Side-chain replacements in a minibinder for a sigma factor region 4 domain

The target, an RNA polymerase sigma factor 70 region 4 type 2 domain-containing protein, poses a problem of mixed chemistry. Its helices expose leucines and alanines among glutamates and arginines, so a binder must cover nonpolar surface without stranding charged groups away from water.

Target: MTEATDLAAKAGDADPRVGLRAVAALRRLLERLEAVQVRSARVHGWSWQEIAEELGVSKQAVHKKYGRR

Starting binder: SITLREAAQAAIKSLKKNLEKQSEILSDINNNGNDDDDDDDDDDDDDDDDDDDTTSGTIGALIRAAFRLQAKLRKALDALEDIIAELAKSS

Folding the sequences together gives this model.
């Protein structure tokens, strides 16, 4: 939480290079949060199809990224 | 130039608010998913909900809200990146 807020503040740095690095870090953070959310949905009984619909991607993409091989 | 900078600051402010909301939603999911519930007057509206498009109850709604906010955050980052890249070109 505090990490995300600090990165958001850095995105407004006067130096656009600092800002773009902060955005890249925030993208990586959101990807980690997505994994947590997918895992939580699975624990609470969501199907891969339901998760895919909420993520706006194909079922195959979700299963490939977060499912078993 | 000032207009782009103001747009970036507005996007950052919105991003911060949405990140805080994301954290609250995830915390609420974790608390409601545990079996340590002292809120025993959580009598949800037992008005015979027969919708089958939800995993039902507060947990399902919170999980859906978290996914939707994640998508909103992603779009906000894309917009912010474009603004910052434009600022780099203008200076």
């Amino acid at each position: 939480m505090t990490e995300a807020t600090d990165l958001a503040a850095k995105a407004g740095d006067a130096d656009p290079r600092v800002g773009l690095r902060a955005v890249a870090a925030l993208r990586r953070l959101l990807e980690r949060l997505e994994a947590v959310q997918v895992r939580s949905a699975r624990v609470h009984g969501w199907s891969w199809q339901e998760i895919a619909e909420e993520l706006g991607v194909s079922k195959q993409a979700v299963h490939k990224k977060y499912g078993r091989r | 130039s000032i207009t782009l900078r103001e747009a970036a600051q507005a996007a950052i402010k919105s991003l911060k608010k949405n990140l805080e909301k994301q954290s609250e939603i995830l915390s609420d999911i974790n608390n409601n998913g545990n079996d340590d519930d002292d809120d025993d007057d959580d009598d949800d509206d037992d008005d015979d909900d027969d919708d089958d498009d939800t995993t039902s109850g507060t947990i399902g709604a919170l999980i859906r809200a978290a996914f939707r906010l994640q998508a909103k955050l992603r779009k906000a980052l894309d917009a912010l990146e474009d603004i910052i890249a434009e600022l780099a070109k203008s200076s």

Every structure and every effect on binding described here comes from computation, and none is measured. Each candidate is compared with the parent sequence, the best design so far. Replacements are always in the binder, which meets the target with two helices.

1. The candidate is p.Phe67Leu + p.Gln70Arg, both in helix 2. Phe67 rests in a target patch including Trp46, Ile51 and Leu55, while Gln70 hydrogen-bonds to the backbone of target Leu30. The pair is flagged for a possible large loss of predicted affinity. No reliable complex emerges. Shrinking a central side chain while adding a charge nearby may be too much at once.

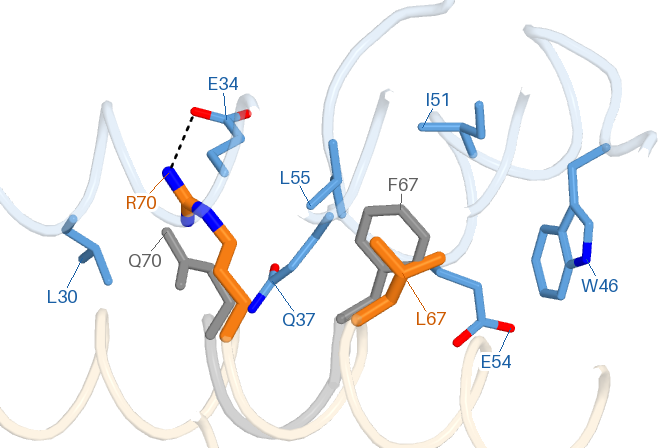
Binder p.Phe67Leu + p.Gln70Arg near target Leu30, Trp46 and Leu55, with old side chains gray, new ones orange and target residues blue. The close-ups each come from a single predicted structure, whose polar contacts are dashed; the text goes by what most predictions agree on, which may be fewer bonds.

2. In p.Ala11Ile + p.Lys16Ala + p.Gln70Thr + p.Leu73Ile, Ala11 has no steady partner, Lys16 lies against target Ala8 and Ala9, and Gln70 and Leu73 meet target Leu30. Predicted affinity annotation: no real departure from the parent sequence, which stays. Thr70 hydrogen-bonds to target Gln37, Ile73 keeps its neighbour, and Ala16 only grazes target Ala8. Small gains and losses may cancel.

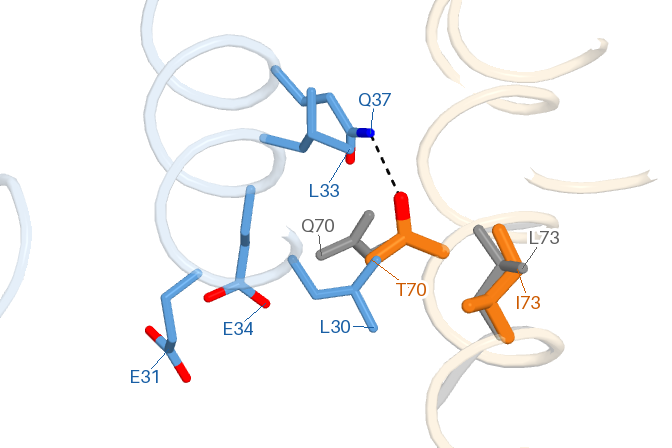
Binder p.Gln70Thr + p.Leu73Ile near target Leu30 and Gln37.

3. Next is p.Ile63Trp + p.Glu81Trp. Ile63 sits against target Ala41, His44 and Trp46, and Glu81 forms a salt bridge with target Arg27. Through these replacements, modelled affinity falls steeply. The binder cannot be placed with confidence, perhaps because an indole is too large for the isoleucine's space, though the lost charge may also matter.

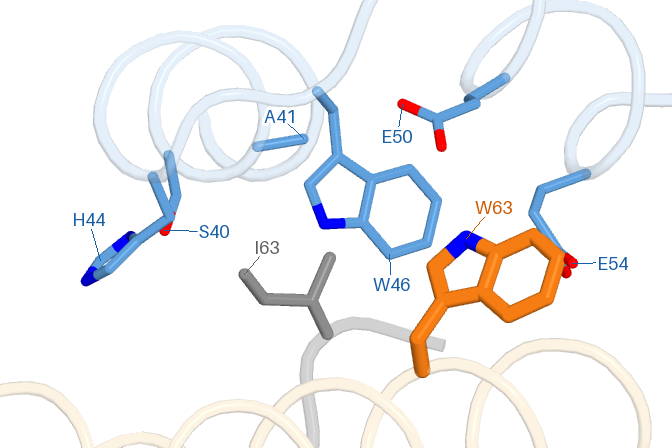
Binder p.Ile63Trp overlaid on the parent pose, near target Ala41, His44 and Trp46.

4. This candidate carries p.Gln9Phe + p.Glu20Gln + p.Gln70Tyr + p.Leu77Tyr. Gln9 and Glu20 make little or no contact, whereas Gln70 touches target Leu30, Glu34 and Gln37, and Leu77 touches target Leu26, Arg27 and Leu30. The set leaves the predicted hold far looser. There is no trustworthy pose, but two tyrosines plausibly crowd the closely fitted helices.

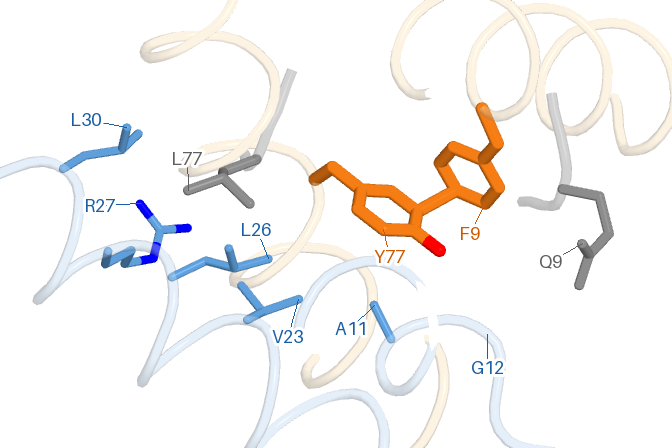
Binder p.Leu77Tyr + p.Gln9Phe overlaid on the parent pose, near target Gly12, Leu26 and Leu30.

5. In p.Gln70Thr + p.Ile84Leu, Gln70 gives up its bond to target Leu30, and Ile84 starts against target Ala11, Pro16, Gly19 and Leu20. The variant's computed binding is judged better, and it becomes the parent sequence. Thr70 bonds to target Gln37, and Leu84 retains all those neighbours except target Ala11. Binder Leu77 and Leu87 now reach target Val23 and Pro16 respectively, suggesting that the pair lets helix 2 settle more closely.

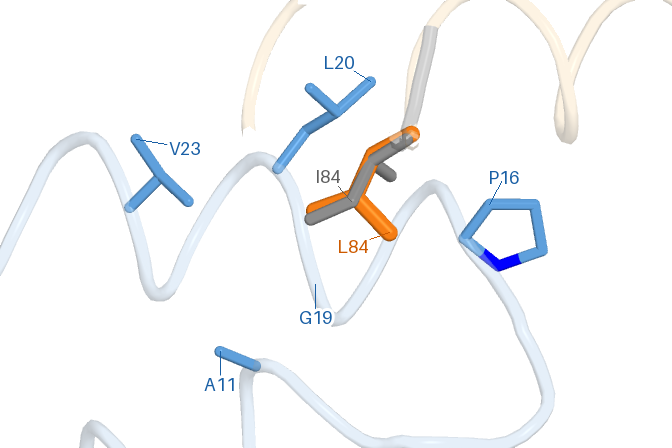
Binder p.Ile84Leu near target Pro16, Gly19 and Leu20.

6. The replacements are p.Ser23Phe + p.Ile63Val + p.Ala66Asn. Ser23 touches target Met1, Ile63 the target's His44 patch, and Ala66 target Gln37. Flag on this set: possible loss of predicted affinity. Phe23 finds target Ala4 and Leu33 and Asn66 stays on target Gln37, but Val63 falls short of target His44. The thinner packing there may outweigh the new aromatic contacts.

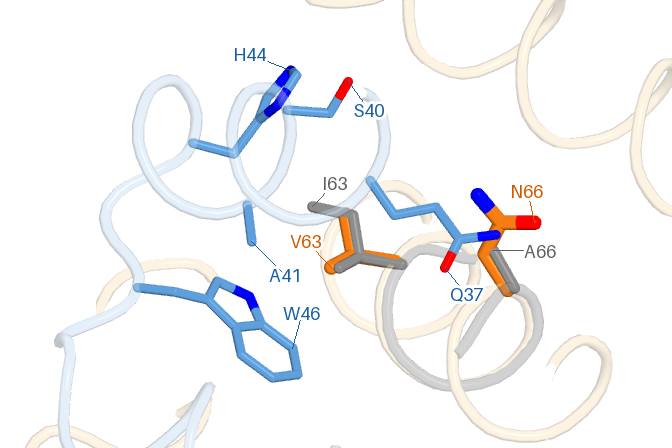
Binder p.Ile63Val + p.Ala66Asn near target Gln37, His44 and Trp46.

7. In p.Ile2Thr + p.Thr70Arg + p.Leu84Ile, Ile2 has no stable contact, Thr70 bonds to target Gln37, and Leu84 covers target Pro16, Gly19 and Leu20. Predicted affinity annotation: decline from the parent sequence. Arg70 gains a salt bridge to target Glu34, but binder Arg74 loses its own, so the arginines may compete. Ile84 keeps the same partners while Leu77 slips off target Val23.

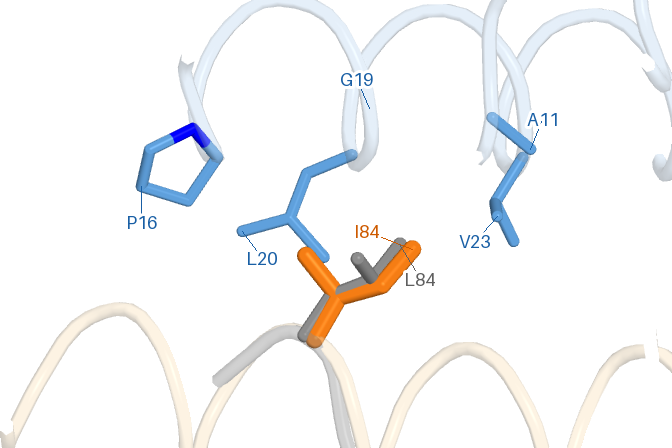
Binder p.Leu84Ile near target Pro16, Leu20 and Val23.

8. Next is p.Lys16Ala + p.Leu19Phe + p.Gln22Asn + p.Ala61Arg. On helix 1, Lys16 touches target Ala8 and Ala9, Leu19 meets target Ala4, and Gln22 brushes target Leu33 and Gln37. Ala61 has no steady partner. With these changes, expected affinity falls. Phe19 reaches a cluster of target leucines and Asn22 bonds to target Gln37, but Ala16 makes little contact and binder Arg64 loses its salt bridge to target Glu54. The losses may mask a useful gain.

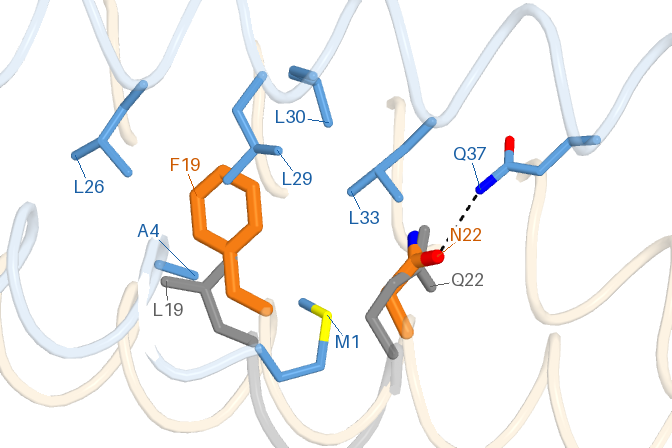
Binder p.Leu19Phe + p.Gln22Asn near target Leu26, Leu33 and Gln37.

9. The candidate is p.Ser23Ala + p.Ile59Gln + p.Ile63Lys + p.Glu81Trp. Ser23 meets target Met1, both isoleucines touch target His44, and Glu81 pairs with target Arg27. The set leaves the modelled hold about as it was, and the parent sequence stays. Gln59 disengages, Lys63 bonds to target Ser40, and Trp81 spreads over target Leu20, Val23 and Arg27. New packing may offset lost salt bridges. Tolerance of Trp81 here points toward Trp63 as the trouble in candidate 3.

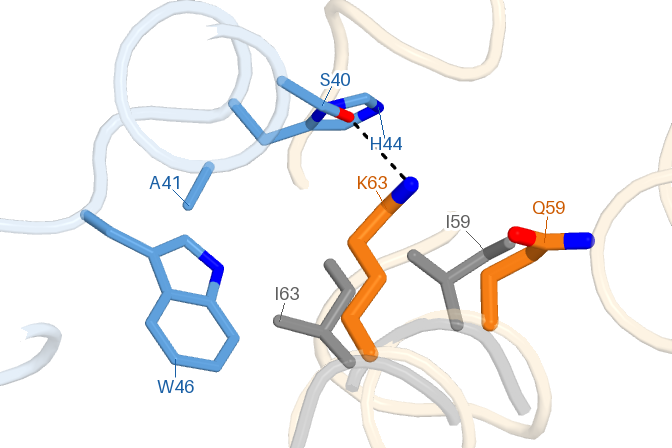
Binder p.Ile63Lys + p.Ile59Gln near target Ser40, His44 and Trp46.

10. In p.Ile12His + p.Ala66Leu + p.Phe67Asn, Ile12 touches target Ala11, Ala66 meets target Gln37, and Phe67 fills the patch around target Trp46. Computed binding is judged far worse. No dependable arrangement is found. A small polar amide is probably a poor cover for that nonpolar patch, although the other replacements may contribute.

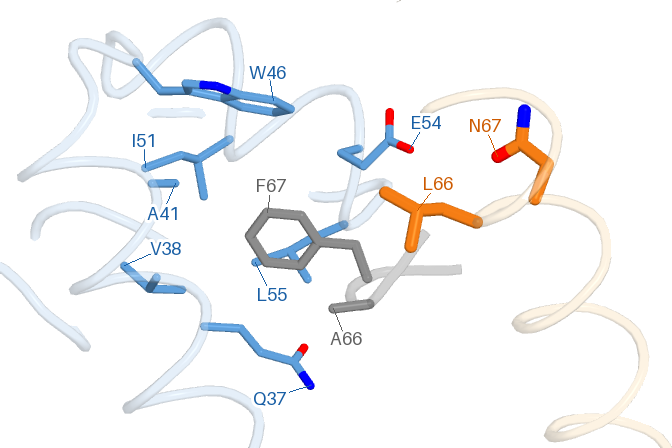
Binder p.Phe67Asn + p.Ala66Leu overlaid on the parent pose, near target Gln37, Trp46 and Leu55.

11. This candidate carries p.Leu19Phe + p.Phe67Leu + p.Ala71Arg + p.Ala85Tyr. Leu19 meets target Ala4 and Phe67 the target's Trp46 patch, while both alanines make little or no contact. It is flagged for a possible gain in predicted affinity and becomes the parent sequence. Phe19 adds target Leu26, Leu30 and Leu33, Leu67 keeps the patch covered, and Arg71 reaches target Leu55 and Gly56. Tyr85 only skims target Leu20. Broader nonpolar coverage is the likely benefit, with no single replacement isolated.

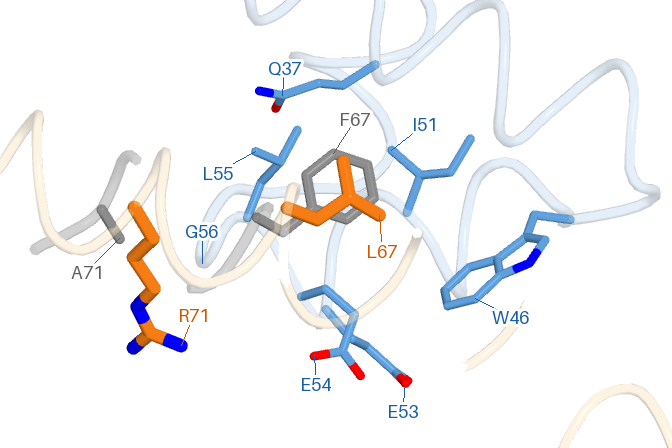
Binder p.Phe67Leu + p.Ala71Arg near target Trp46, Leu55 and Gly56.

12. The replacements are p.Leu67Val + p.Arg71Ala + p.Leu73Glu + p.Asp78Arg. Leu67 and Arg71 share target Leu55, Leu73 touches target Leu30, and Asp78 pairs with target Arg27. Predicted affinity annotation: steep decline from the parent sequence. The pose is too uncertain to read. Shorter side chains, a carboxylate beside a leucine and an arginine facing an arginine could each do harm.

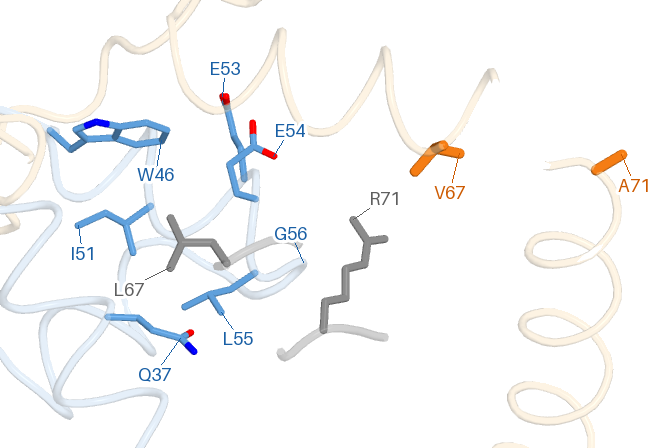
Binder p.Leu67Val + p.Arg71Ala overlaid on the parent pose, near target Trp46 and Leu55.

13. In p.Arg5Gln + p.Gln22Asn, Arg5 grazes target Ala14 and Gln22 lies on target Leu33. Through this pair, modelled affinity falls. Gln5 has no steady contact, and Asn22 exchanges its packing for a hydrogen bond to target Gln37. That bond, which competes with water, may not repay the lost contacts.

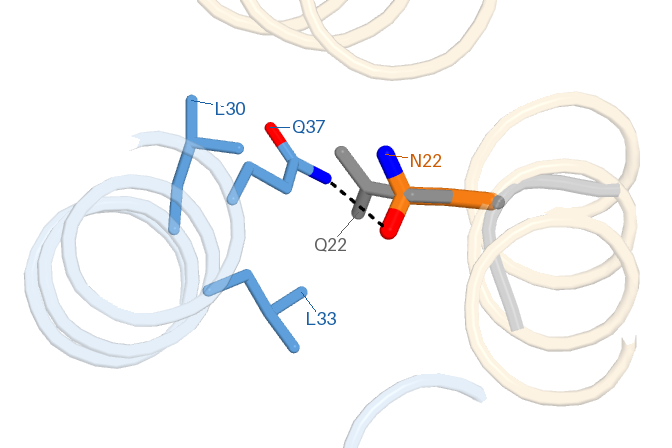
Binder p.Gln22Asn near target Leu33 and Gln37.

14. Next is p.Arg5Val + p.Arg74His + p.Glu81Trp. Arg5 lightly touches target Ala14, while Arg74 and Glu81 form salt bridges with target Glu34 and Arg27 respectively. The set leaves the predicted hold much looser. His74 bonds to target Glu34 and Trp81 covers target Leu20 and Val23, but the binder shifts, with Val5 on target Ala8 in place of Ile12 and Lys16. Removing these charges together may upset the alignment of the helices.

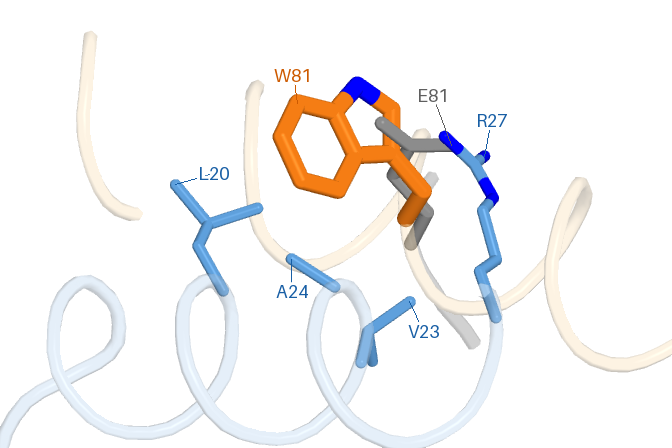
Binder p.Glu81Trp near target Leu20, Val23 and Arg27.

15. In p.Phe19Tyr + p.Leu84Tyr, Phe19 starts on the target's leucine cluster and Leu84 over target Gly19. Computed binding is judged far worse. Both tyrosines add packing, and they hydrogen-bond to the target backbone at Leu26 and Ala11 respectively. These contacts do not explain the result, though burying hydroxyl groups may be costly.

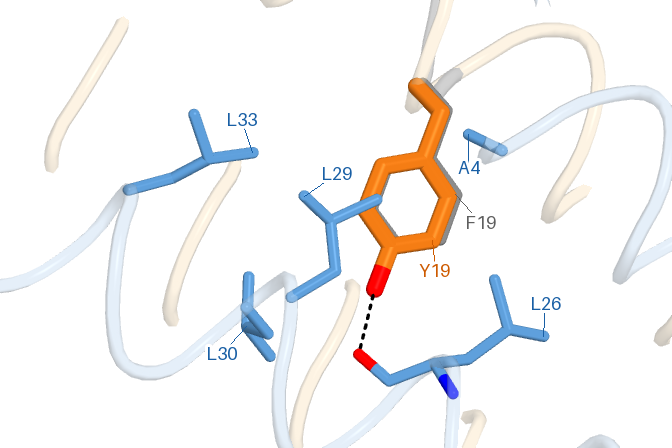
Binder p.Phe19Tyr near target Leu26, Leu30 and Leu33.

16. The candidate is p.Leu73Ile + p.Arg74Trp + p.Ala88Glu. Leu73 touches target Leu30, Arg74 pairs with target Glu34 but lies near target Lys65, and Ala88 meets target Pro16. The flag is a possible gain in predicted affinity, and the set is kept. Trp74 lies across target Arg27, Leu30 and Glu31 and hydrogen-bonds to target Glu34. Ile73 keeps its partner, and Glu88 adds target Arg17. Wider packing and relief of charge repulsion may both help.

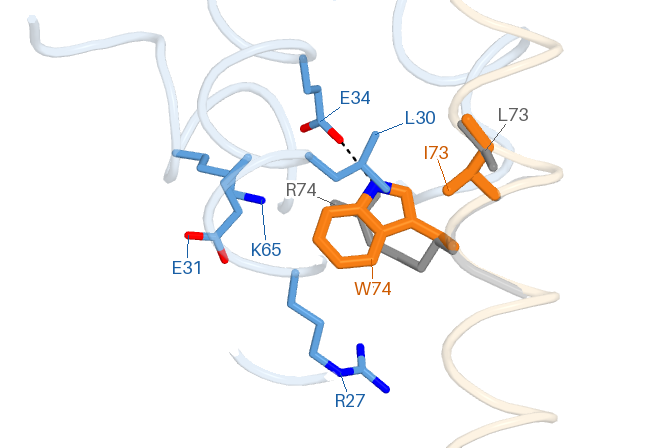
Binder p.Arg74Trp + p.Leu73Ile near target Leu30, Glu34 and Lys65.

Candidate 16 is the best overall, with a confidently modelled interface and predicted binding far better than the starting binder's. It accumulates the replacements of candidates 5, 11 and 16.

Final binder: SITLREAAQAAIKSLKKNFEKQSEILSDINNNGNDDDDDDDDDDDDDDDDDDDTTSGTIGALIRAALRLTRKIWKALDALEDILYELEKSS

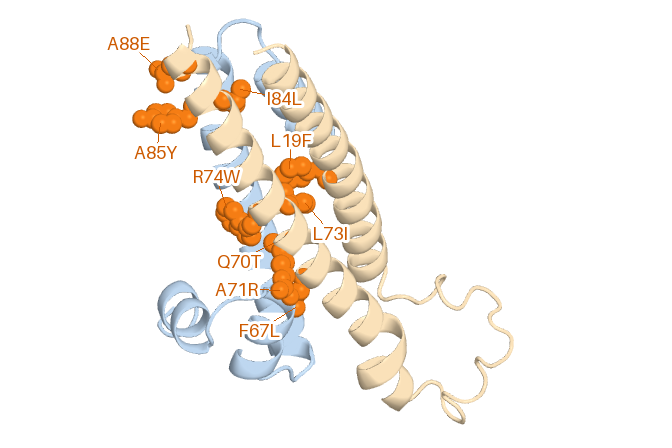
The whole final complex, target pale blue and binder pale orange, with side chains that differ from the start as orange spheres.

The predictions favor a long nonpolar face, although replacements are always tested in groups and individual roles remain inferences. Binder Phe19, Ile73, Trp74 and Leu77 surround the target's central leucines. Binder Ile63 and Leu67 cover the patch around target Trp46, with Arg71 at its edge, and Leu84 fits over target Gly19 and Leu20. Favored polar partners are a compact Thr70 for target Gln37, acidic Asp78 and Glu81 for target Arg27, and basic Arg64 and Arg68 for target Glu54.

The predictions disfavor combinations that put tyrosine at binder positions 19, 70, 77 or 84, tryptophan at 63, arginine at 70, asparagine at 22, or a small or polar residue at 67. They also argue against removing or reversing several interface charges at once, and against assuming that an added hydrogen bond improves a design.